# Editing an antibody against a Myb-like DNA-binding domain protein

The target, a Myb-like DNA-binding domain protein from Strongyloidea: MARVLNRTAQDVTTMAGKLKHMKQTFVEWTQTEQKQLEAALQQFPKGCEERWDKIAAAVPTKTKEQCQQRLKELVELVRRKKAGKT

The starting antibody Fv: VH: QVQLVQSGGEVKKPGASVKVSCKASGYDFTYNAISWVRQAPGQGLEWMGWINLLFGTAKYAQKVQGRVSMTIDTHTSTANMELRSLRSDDTAVYYCAKDSLTVEDDNLSYEIDVWGQGTTVTVSS VL: DVVMTQSPLSLPVTLGQPASISCRSSQSFLYSDGNRYLSWFQQRPGQSPRRLIYKASTRASGVPDRFSGSGSGTDFTLKISRVEAEDVGVYYCMQNFQPPFTFGGGTKVEIK

In silico complex, binder last:
């Protein structure tokens, strides 16, 4: 009983740790914020001077770091979908 | 191979609405965009707007803002463009086009690469 | 809105001779590579448009190497090194730098 409970408790603790980490790195985006980010990414593409400051100004409910993280997530999503096609 | 197949031509009266469909095949529909472009007789190409599935958003050109709706049925891989309150100067060939996503580490960009065959909409009394 | 201005509007050419089409934007694409946001399309009589060039200078798959694109900033050029009969049609430039995406007015290439 104790050994089984210890493994089960360890498994639950590990899962909870993974979920907590995912929650800490995941930020909710509303449709309004998504529209703002889409428009800002098109207006201020890679190479734009002070790009992320300008993008963050266009998405006033998010920080610069949150905007950067969201783009990274979108790029990764598309890359996984393309890789899964093989 | 990538294909965009559009619905057939239509004749409408002023004040009516038209719905043009565009069925996509041969690519992953869910992260690209579909642009709509029209061409009046003897005239050039005019971008009307797009629907962007990656963001789940649509954006319309100002000239048609308020009269146009662009939607997507992901089950049938079909994009739809509805233009309401038709006028005679809406007479045109309407094209859907695949707006292909290119991803880089810190950038997303879209480029029109494949066009549908066009749908002729004639608005006459 | 970014205005794209093409010249000439009509371009009669002799078979086998070169052709050059100009496209100018009303705004500079100020960021790292403005020519990344410029495409060229060919529309043959009675057909839908077909992509020739994207990112200002990259030839699309299946497009003959007699077609080339160049330019940056506000000034862009499509060249056909030796015009063939099948090249008859209207050529459009398009910017995809910022919405609304806009086309040039077109250049009609015809054999004289």
């Amino acid at each position: 009983m104790a050994r089984v409970l210890n493994r089960t408790a360890q498994d639950v603790t590990t899962m909870a740790g993974k979920l907590k980490h995912m929650k800490q790195t995941f930020v909710e985006w509303t449709q309004t914020e998504q529209k703002q980010l889409e428009a800002a990414l098109q207006q201020f593409p890679k190479g734009c001077e002070e790009r992320w400051d300008k993008i963050a100004a266009a998405v006033p409910t998010k920080t610069k770091e949150q905007c950067q993280q969201r783009l990274k997530e979108l790029v990764e999503l598309v890359r996984r979908k393309k890789a899964g096609k093989t | 191979q990538v294909q965009l197949v559009q619905s057939g031509g239509e004749v409408k009266k002023p004040g009516a609405s038209v719905k043009v469909s565009c069925k996509a095949s041969g690519y992953d529909f869910t992260y690209n965009a579909i642009s709509w472009v029209r061409q009046a007789p003897g005239q050039g190409l005019e971008w009307m707007g797009w629907i962007n599935l990656l963001f789940g958003t649509a954006k319309y050109a100002q000239k048609v803002q308020g009269r146009v709706s662009m939607t997507i049925d992901t089950h049938t891989s079909t994009a739809n463009m509805e233009l309401r309150s038709l006028r005679s100067d809406d007479t045109a060939v309407y094209y859907c086009a695949k707006d292909s996503l290119t991803v880089e580490d810190d950038n997303l960009s879209y480029e029109i690469d494949v066009w549908g065959q066009g749908t002729t909409v004639t608005v006459s009394s | 809105d970014v205005v794209m201005t093409q010249s000439p509007l009509s371009l009669p050419v002799t078979l086998g001779q070169p052709a050059s089409i100009s496209c100018r934007s009303s705004q500079s694409f100020l960021y790292s590579d403005g020519n990344r946001y410029l495409s060229w399309f060919q529309q043959r009589p009675g057909q839908s448009p077909r992509r020739l060039i994207y990112k200002a200078s990259t030839r699309a798959s299946g497009v003959p190497d007699r077609f080339s694109g160049s330019g940056s900033g506000t000034d862009f050029t499509l060249k056909i090194s030796r015009v063939e009969a099948e090249d008859v049609g209207v050529y459009y430039c398009m910017q995809n730098f910022q919405p609304p995406f806009t086309f040039g007015g077109g250049t009609k290439v015809e054999i004289k």

HC and LC mark the antibody's heavy and light chains, each numbered sequentially; unprefixed residues belong to the target. All structures and outcomes here were predicted by computation, and no affinity was measured.

The site spanned target helices and a loop around Pro45. HC CDR2 and CDR3 covered a hydrophobic patch including Leu37, Leu41, Leu74, Val75 and Val78, bordered by polar Glu38, Gln42 and several basic residues.

## HC L101I, HC N107T and LC F101Y

Initially, HC Leu101 rested on Val78, HC Asn107 hydrogen-bonded to Arg51 and the Lys46 backbone, and LC Phe101 grazed Gln42. The candidate scored above the starting design, and its edits were kept.

LC Tyr101 hydrogen-bonded to Gln42, while both new HC residues made only faint contact. The pose shifted, and HC Asp106 gained a salt bridge to Arg79. These polar gains may have outweighed the lost bonds.

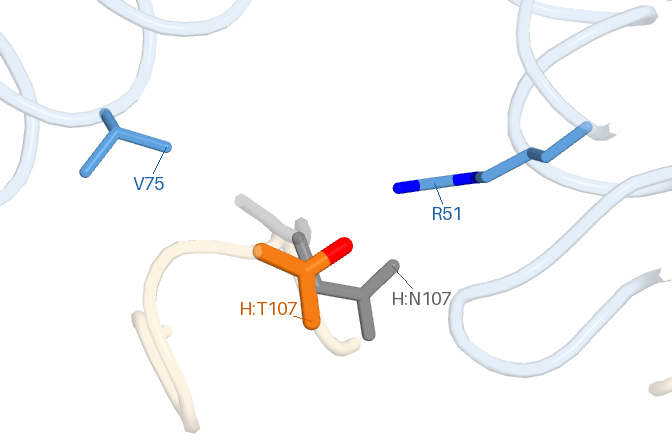
HC N107T near Arg51 and Val75, with the old binder laid onto the new pose (old side chain gray, new orange, target blue). Only one of the repeated predictions is pictured each time, with dashes for its possible hydrogen bonds; a bond that most other predictions lack is treated as absent in the text.

## HC T30E, HC L54Y and LC Y37G

HC Leu54 lay against Leu74 and Val78, while HC Thr30 brushed Lys81 and LC Tyr37 brushed Pro45. Replacing them was expected to reduce affinity greatly.

No reliable pose emerged. Tyrosine may have fitted poorly into leucine's hydrophobic seat, but its effect was not isolated.

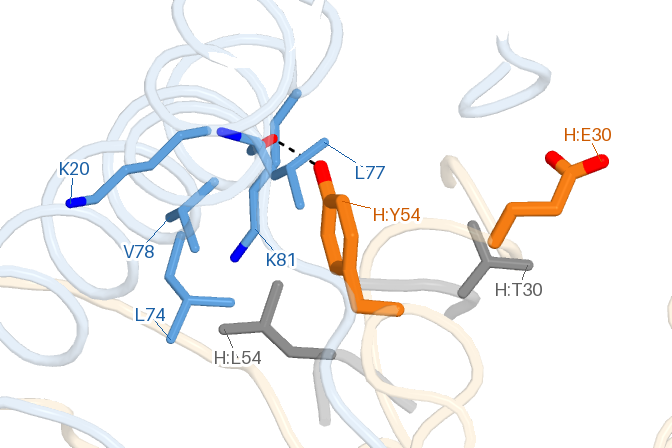
HC L54Y and HC T30E with Leu74, Leu77, Val78 and Lys81.

## HC W50N, HC I51Y and HC D105F

HC Trp50 hydrogen-bonded to Glu38 and touched Gln42, HC Asp105 met Lys46, and HC Ile51 had no stable contact. This candidate scored below the best design so far.

HC Phe105 still touched Lys46, but neither HC Asn50 nor HC Tyr51 engaged the target. HC Asn52 also lost its Glu38 bond, suggesting that the carboxylate was left short of partners.

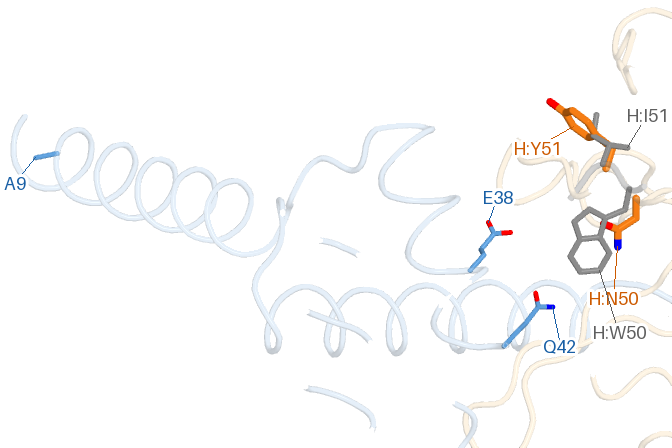
HC W50N and HC I51Y with Ala9, Glu38 and Gln42.

## HC F55H and HC A58Y

HC Phe55 nestled among Leu37, Glu38, Leu41 and Leu74, whereas HC Ala58 just reached Lys35. Predicted affinity fell with these edits.

HC His55 hydrogen-bonded to Glu38 but left Leu37 and Leu41, and HC Tyr58 met Gln31 and Lys35. In the shifted pose, HC Trp50 and HC Asn52 lost their Glu38 bonds. A smaller, polar ring probably covered the leucines less well.

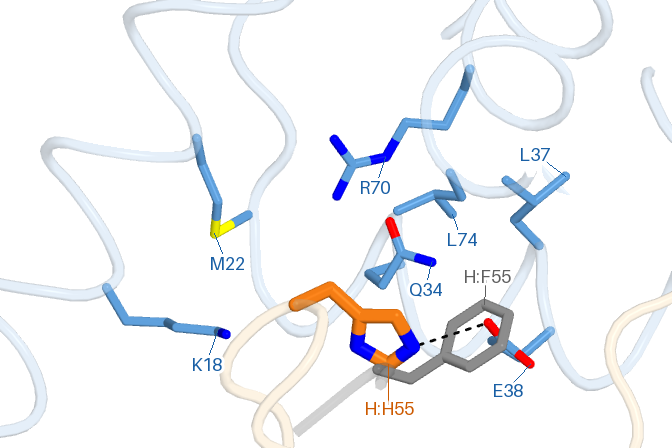
HC F55H among Gln34, Leu37, Glu38 and Leu74.

## HC D106E, LC L30V and LC P99T

HC Asp106 paired with Arg79, LC Pro99 skimmed Gln42, and LC Leu30 had no lasting contact. The edits were expected to enhance affinity and were carried forward.

HC Glu106 preserved the salt bridge, and LC Val30 stayed uninvolved. LC Thr99 formed backbone and side-chain hydrogen bonds with Gln42, which lost its bond to LC Tyr101. Threonine offers donors that proline lacks, a plausible advantage, although a new salt bridge from HC Asp105 to Lys46 could also have helped.

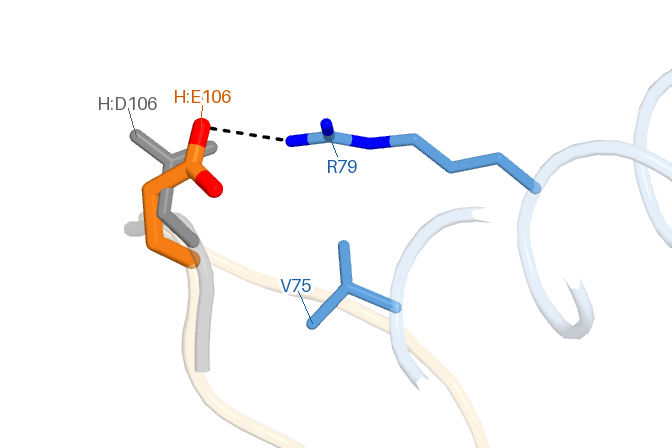
HC D106E beside Val75 and Arg79.

## HC A58Y and LC Q98D

HC Ala58 and LC Gln98 made only glancing contact with Lys35 and Gln42, respectively. The candidate scored far below the best design so far.

It could not be placed confidently, and those faint contacts do not explain the drop. HC Tyr58 had now appeared in two setbacks, though never alone.

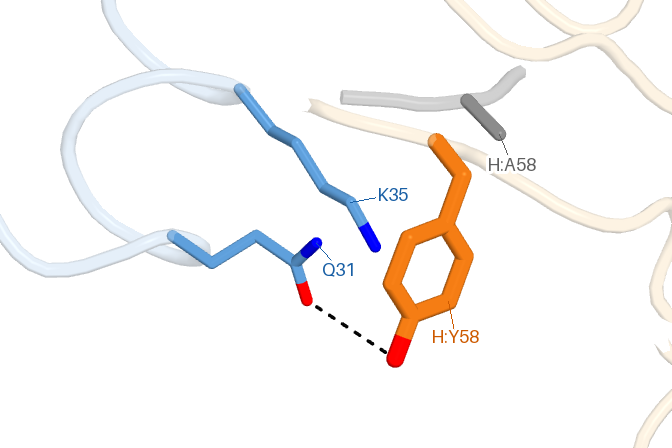
HC A58Y near Gln31 and Lys35.

## HC Y27R, HC D28S and HC E106P

HC Tyr27 and HC Asp28 lightly touched Lys85, the latter also Lys81, while HC Glu106 bridged to Arg79. A large loss of affinity was predicted.

The binding pose was uncertain. Proline removes the charge that paired with Arg79 and restricts the backbone, either of which might have unsettled HC CDR3.

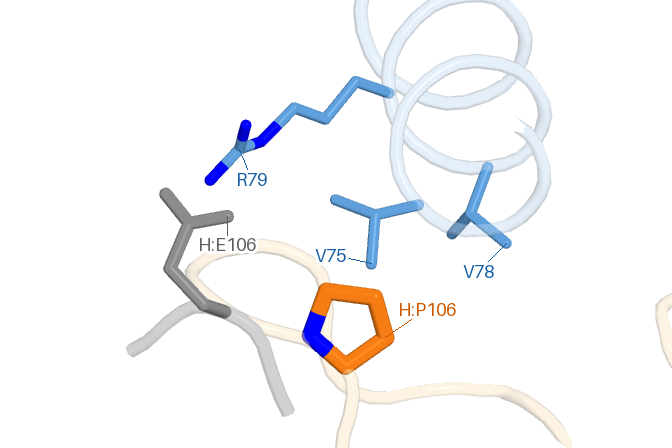
HC E106P laid onto the earlier pose, with Val75, Val78 and Arg79.

## HC T57R and LC F97H

HC Thr57 sat against Gln34 and Lys35 and hydrogen-bonded to Glu38; LC Phe97 leaned on Pro45. Editing both put the candidate far below the best design so far.

No dependable complex was modelled. Arginine might have been crowded or repelled near Lys35, and histidine offered Pro45 a less hydrophobic face.

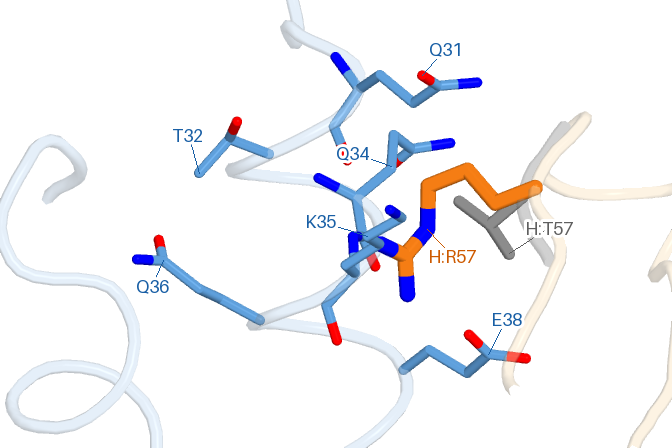
HC T57R laid onto the earlier pose, near Gln34, Lys35 and Glu38.

## HC Y31K, HC V103I and LC D33E

HC Tyr31 contacted Leu77 and Lys81, and HC Val103 fitted against Val75, Val78 and Arg79. LC Asp33 had no steady partner. These edits were expected to reduce affinity sharply.

HC Lys31 retained only Lys81, HC Ile103 traded Arg79 for Leu74, and LC Glu33 remained unengaged. Isoleucine's extra bulk may have contributed to the shifted pose, in which HC Trp50 lost Glu38.

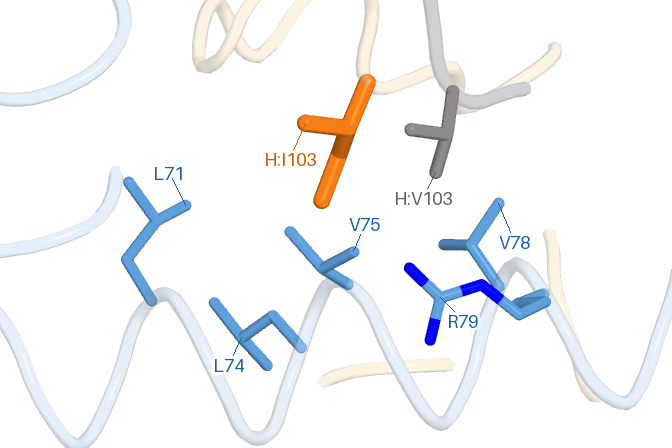
HC V103I with Leu74, Val75, Val78 and Arg79.

## HC F55R and HC K59F

HC Phe55 covered Leu37, Leu41 and Leu74, while HC Lys59 grazed Gln42. The resulting candidate scored far below the best design so far.

HC Phe59 reached Ala39, but HC Arg55 abandoned the leucines, keeping Gln34 and approaching Arg70. Lost hydrophobic burial and repulsion between like charges were likely costs.

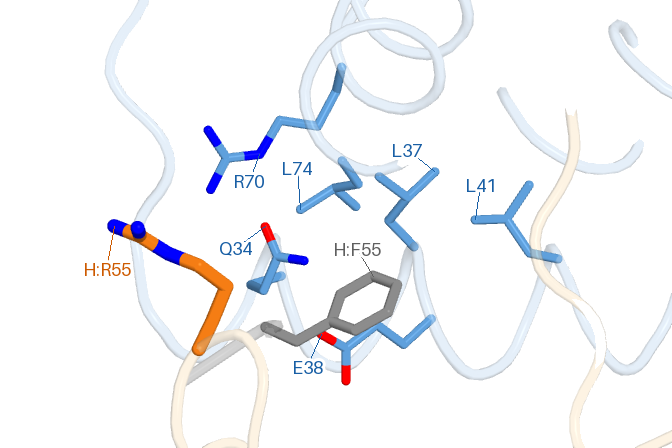
HC F55R with Leu37, Leu41, Arg70 and Leu74.

## HC N32Y, HC V103I and LC D33G

HC Asn32 hydrogen-bonded to Lys81, HC Val103 touched Val75, Val78 and Arg79, and LC Asp33 held no target residue. Modelled affinity dropped steeply.

HC Tyr32 merely brushed Lys82, and LC Gly33 found no partner. HC Ile103 left Arg79 and reached Leu71 and Leu74. Again the pose moved and HC Trp50 lost Glu38, hinting that valine's smaller size mattered.

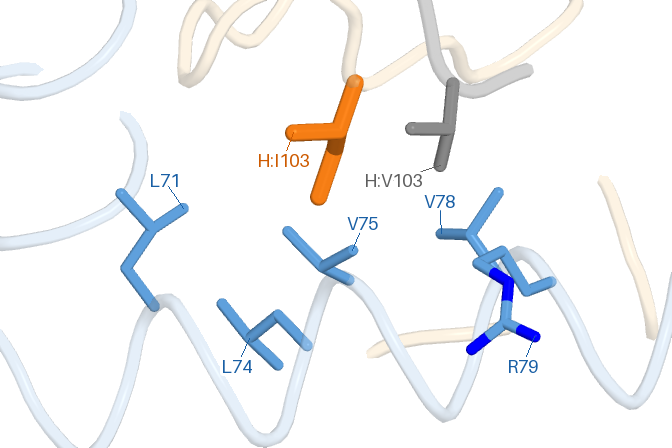
HC V103I among Leu71, Leu74, Val75, Val78 and Arg79.

## HC L53T, HC T102I and LC T99A

LC Thr99 hydrogen-bonded to Gln42, HC Thr102 skimmed Val78, and HC Leu53 lacked a stable contact. This combination scored far below the best design so far.

Its pose could not be trusted. Alanine lacks threonine's hydroxyl for Gln42, though the HC edits might also have altered their loops.

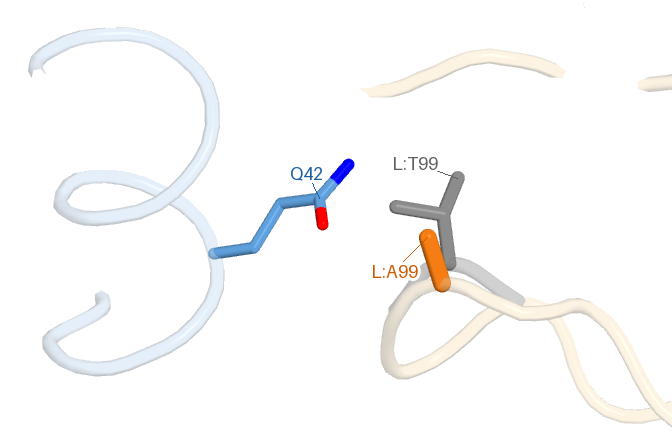
LC T99A laid onto the earlier pose, beside Gln42.

## HC L54T, HC E106D and LC D33N

HC Leu54 spanned Leu74, Leu77 and Val78, HC Glu106 paired with Arg79, and LC Asp33 had no regular contact. The edits were expected to reduce affinity substantially.

HC Asp106 kept the salt bridge and LC Asn33 stayed unengaged, but HC Thr54 reached only Leu77. HC Trp50 also lost Glu38. Threonine was probably too short and polar for the patch.

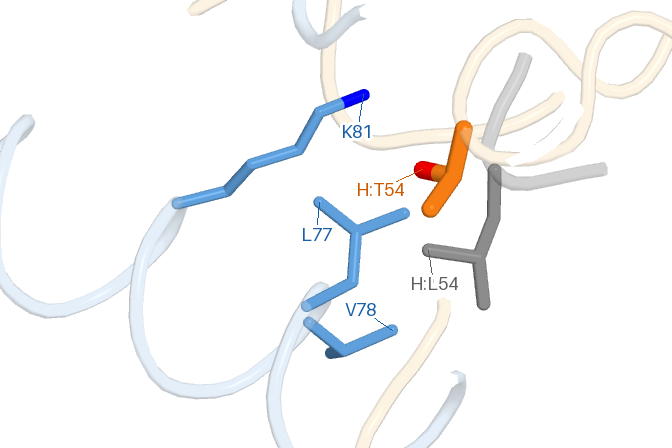
HC L54T near Leu77, Val78 and Lys81, with the old binder laid onto the new pose.

## HC A58E and HC S100E

HC Ala58 scarcely reached Lys35, and HC Ser100 had no consistent contact. The candidate scored above the best design so far and replaced it.

HC Glu58 formed a salt bridge with Lys35, while HC Glu100 found no steady partner. The new charge pair seems the likelier cause, although the edits were not tested separately.

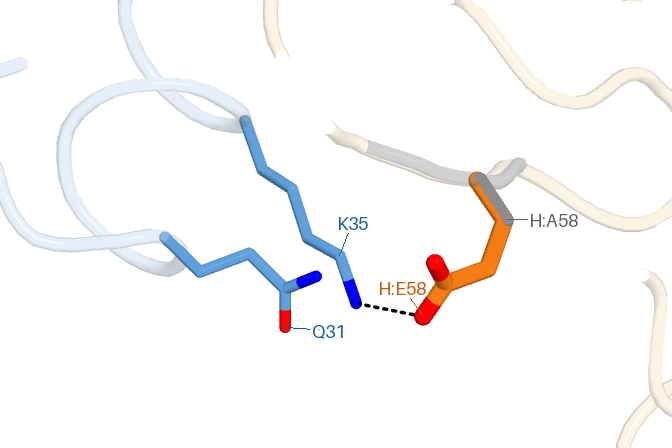
HC A58E beside Gln31 and Lys35.

## HC I101V and LC T99K

HC Ile101 brushed Val78 and Lys81, and LC Thr99 held Gln42. Changing them was expected to reduce affinity.

HC Val101 settled against Val78 and made a backbone hydrogen bond with Lys82. LC Lys99 still hydrogen-bonded to Gln42 but lost the backbone bond and close packing. Those losses, and that of the HC Glu58 salt bridge, may have outweighed new bridges to Lys81 and Lys82.

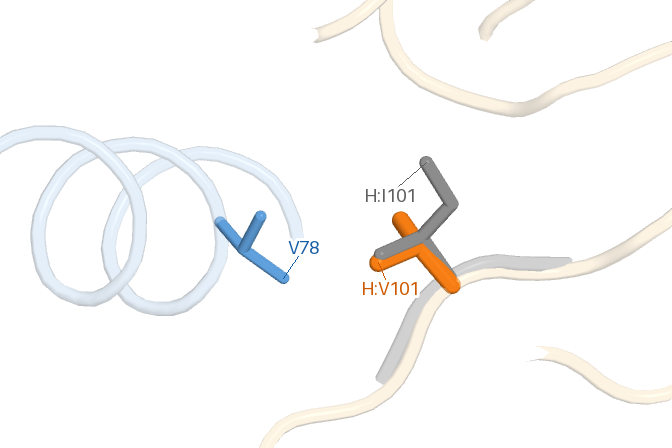
HC I101V next to Val78.

## HC F55Y, HC G56A and LC T99I

HC Phe55 occupied the leucine patch, HC Gly56 made a backbone bond with Gln31, and LC Thr99 bonded to Gln42. The candidate landed far below the best design so far.

HC Ala56 kept its bond, but HC Tyr55 lost Leu41 and the backbone bond to Gln34. LC Ile99 touched Gln42 without hydrogen bonding. Adding a hydroxyl at a hydrophobic site and removing one at a polar site may both have hurt.

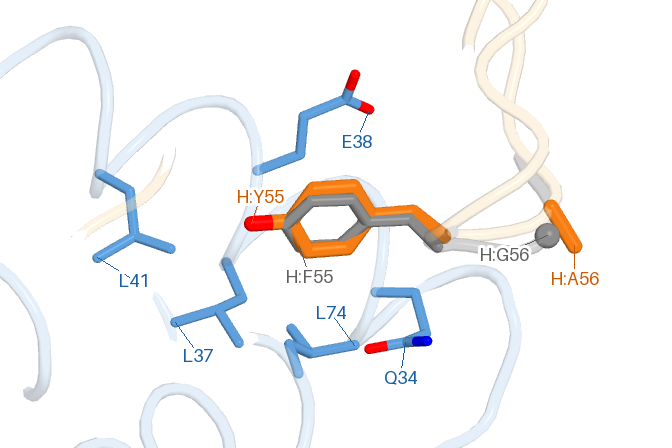
HC F55Y and HC G56A with Gln34, Leu37, Leu41 and Leu74.

## HC L54Y, HC E58D and HC T102G

HC Leu54 contacted Leu74, Leu77 and Val78, HC Glu58 paired with Lys35, and HC Thr102 grazed Val78. Predicted affinity was much lower after these edits.

HC Asp58 and HC Gly102 preserved those positions' contacts, but HC Tyr54 kept only Leu77, and HC Trp50 lost Glu38. As with threonine, a poor match to leucine's shape was a likely reason.

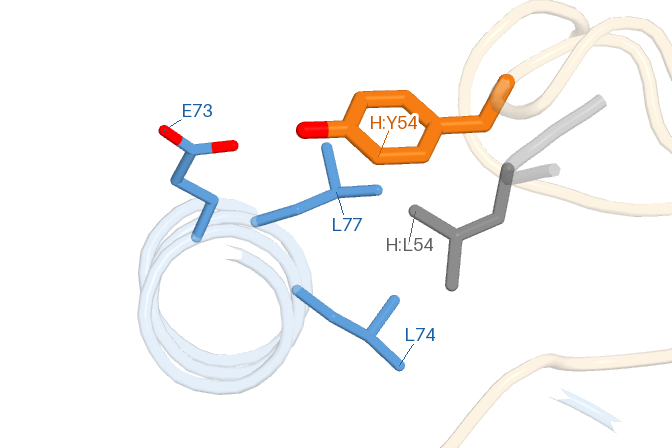
HC L54Y near Glu73, Leu74 and Leu77, with the old binder laid onto the new pose.

## The final design and what the target wants

The best design overall came from the HC A58E and HC S100E candidate. It also carried HC L101I, HC D106E, HC N107T, LC L30V, LC P99T and LC F101Y, and scored far above the start, with a confidently predicted interface.

Its sequence: VH: QVQLVQSGGEVKKPGASVKVSCKASGYDFTYNAISWVRQAPGQGLEWMGWINLLFGTEKYAQKVQGRVSMTIDTHTSTANMELRSLRSDDTAVYYCAKDEITVEDETLSYEIDVWGQGTTVTVSS VL: DVVMTQSPLSLPVTLGQPASISCRSSQSFVYSDGNRYLSWFQQRPGQSPRRLIYKASTRASGVPDRFSGSGSGTDFTLKISRVEAEDVGVYYCMQNFQTPYTFGGGTKVEIK

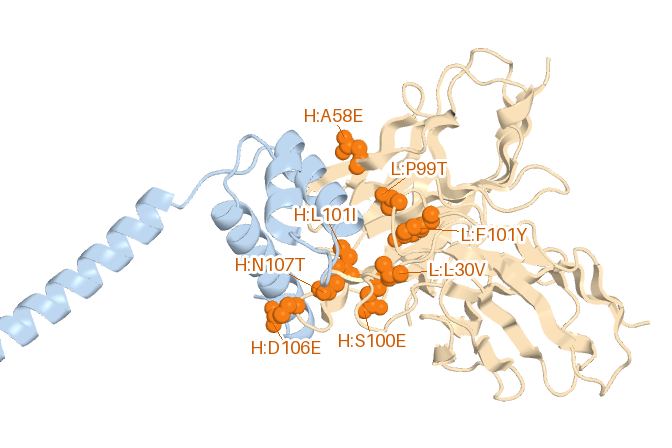
The final complex, with the target pale blue, the binder pale orange and side chains that differ from the start as orange spheres.

The predictions favored a closely fitted hydrophobic core: HC Leu54 and HC Phe55 over the target's leucines, with HC Val103 and HC Leu108 around Val75. Beside it, they favored hydrogen-bond donors: HC Trp50 and HC Thr57 for Glu38, LC Thr99 for Gln42, and HC Asn32 for Lys81, which HC Tyr31 also covered. At the rim, acidic HC Glu58, HC Asp105 and HC Glu106 complemented Lys35, Lys46 and Arg79.

Because edits came in groups, single-position lessons remain inferences. Still, the predictions argued against polar or charged replacements for HC Leu54 and HC Phe55, extra bulk at HC Val103, losing the LC Thr99 hydroxyl, and changes that separated HC Trp50 from Glu38.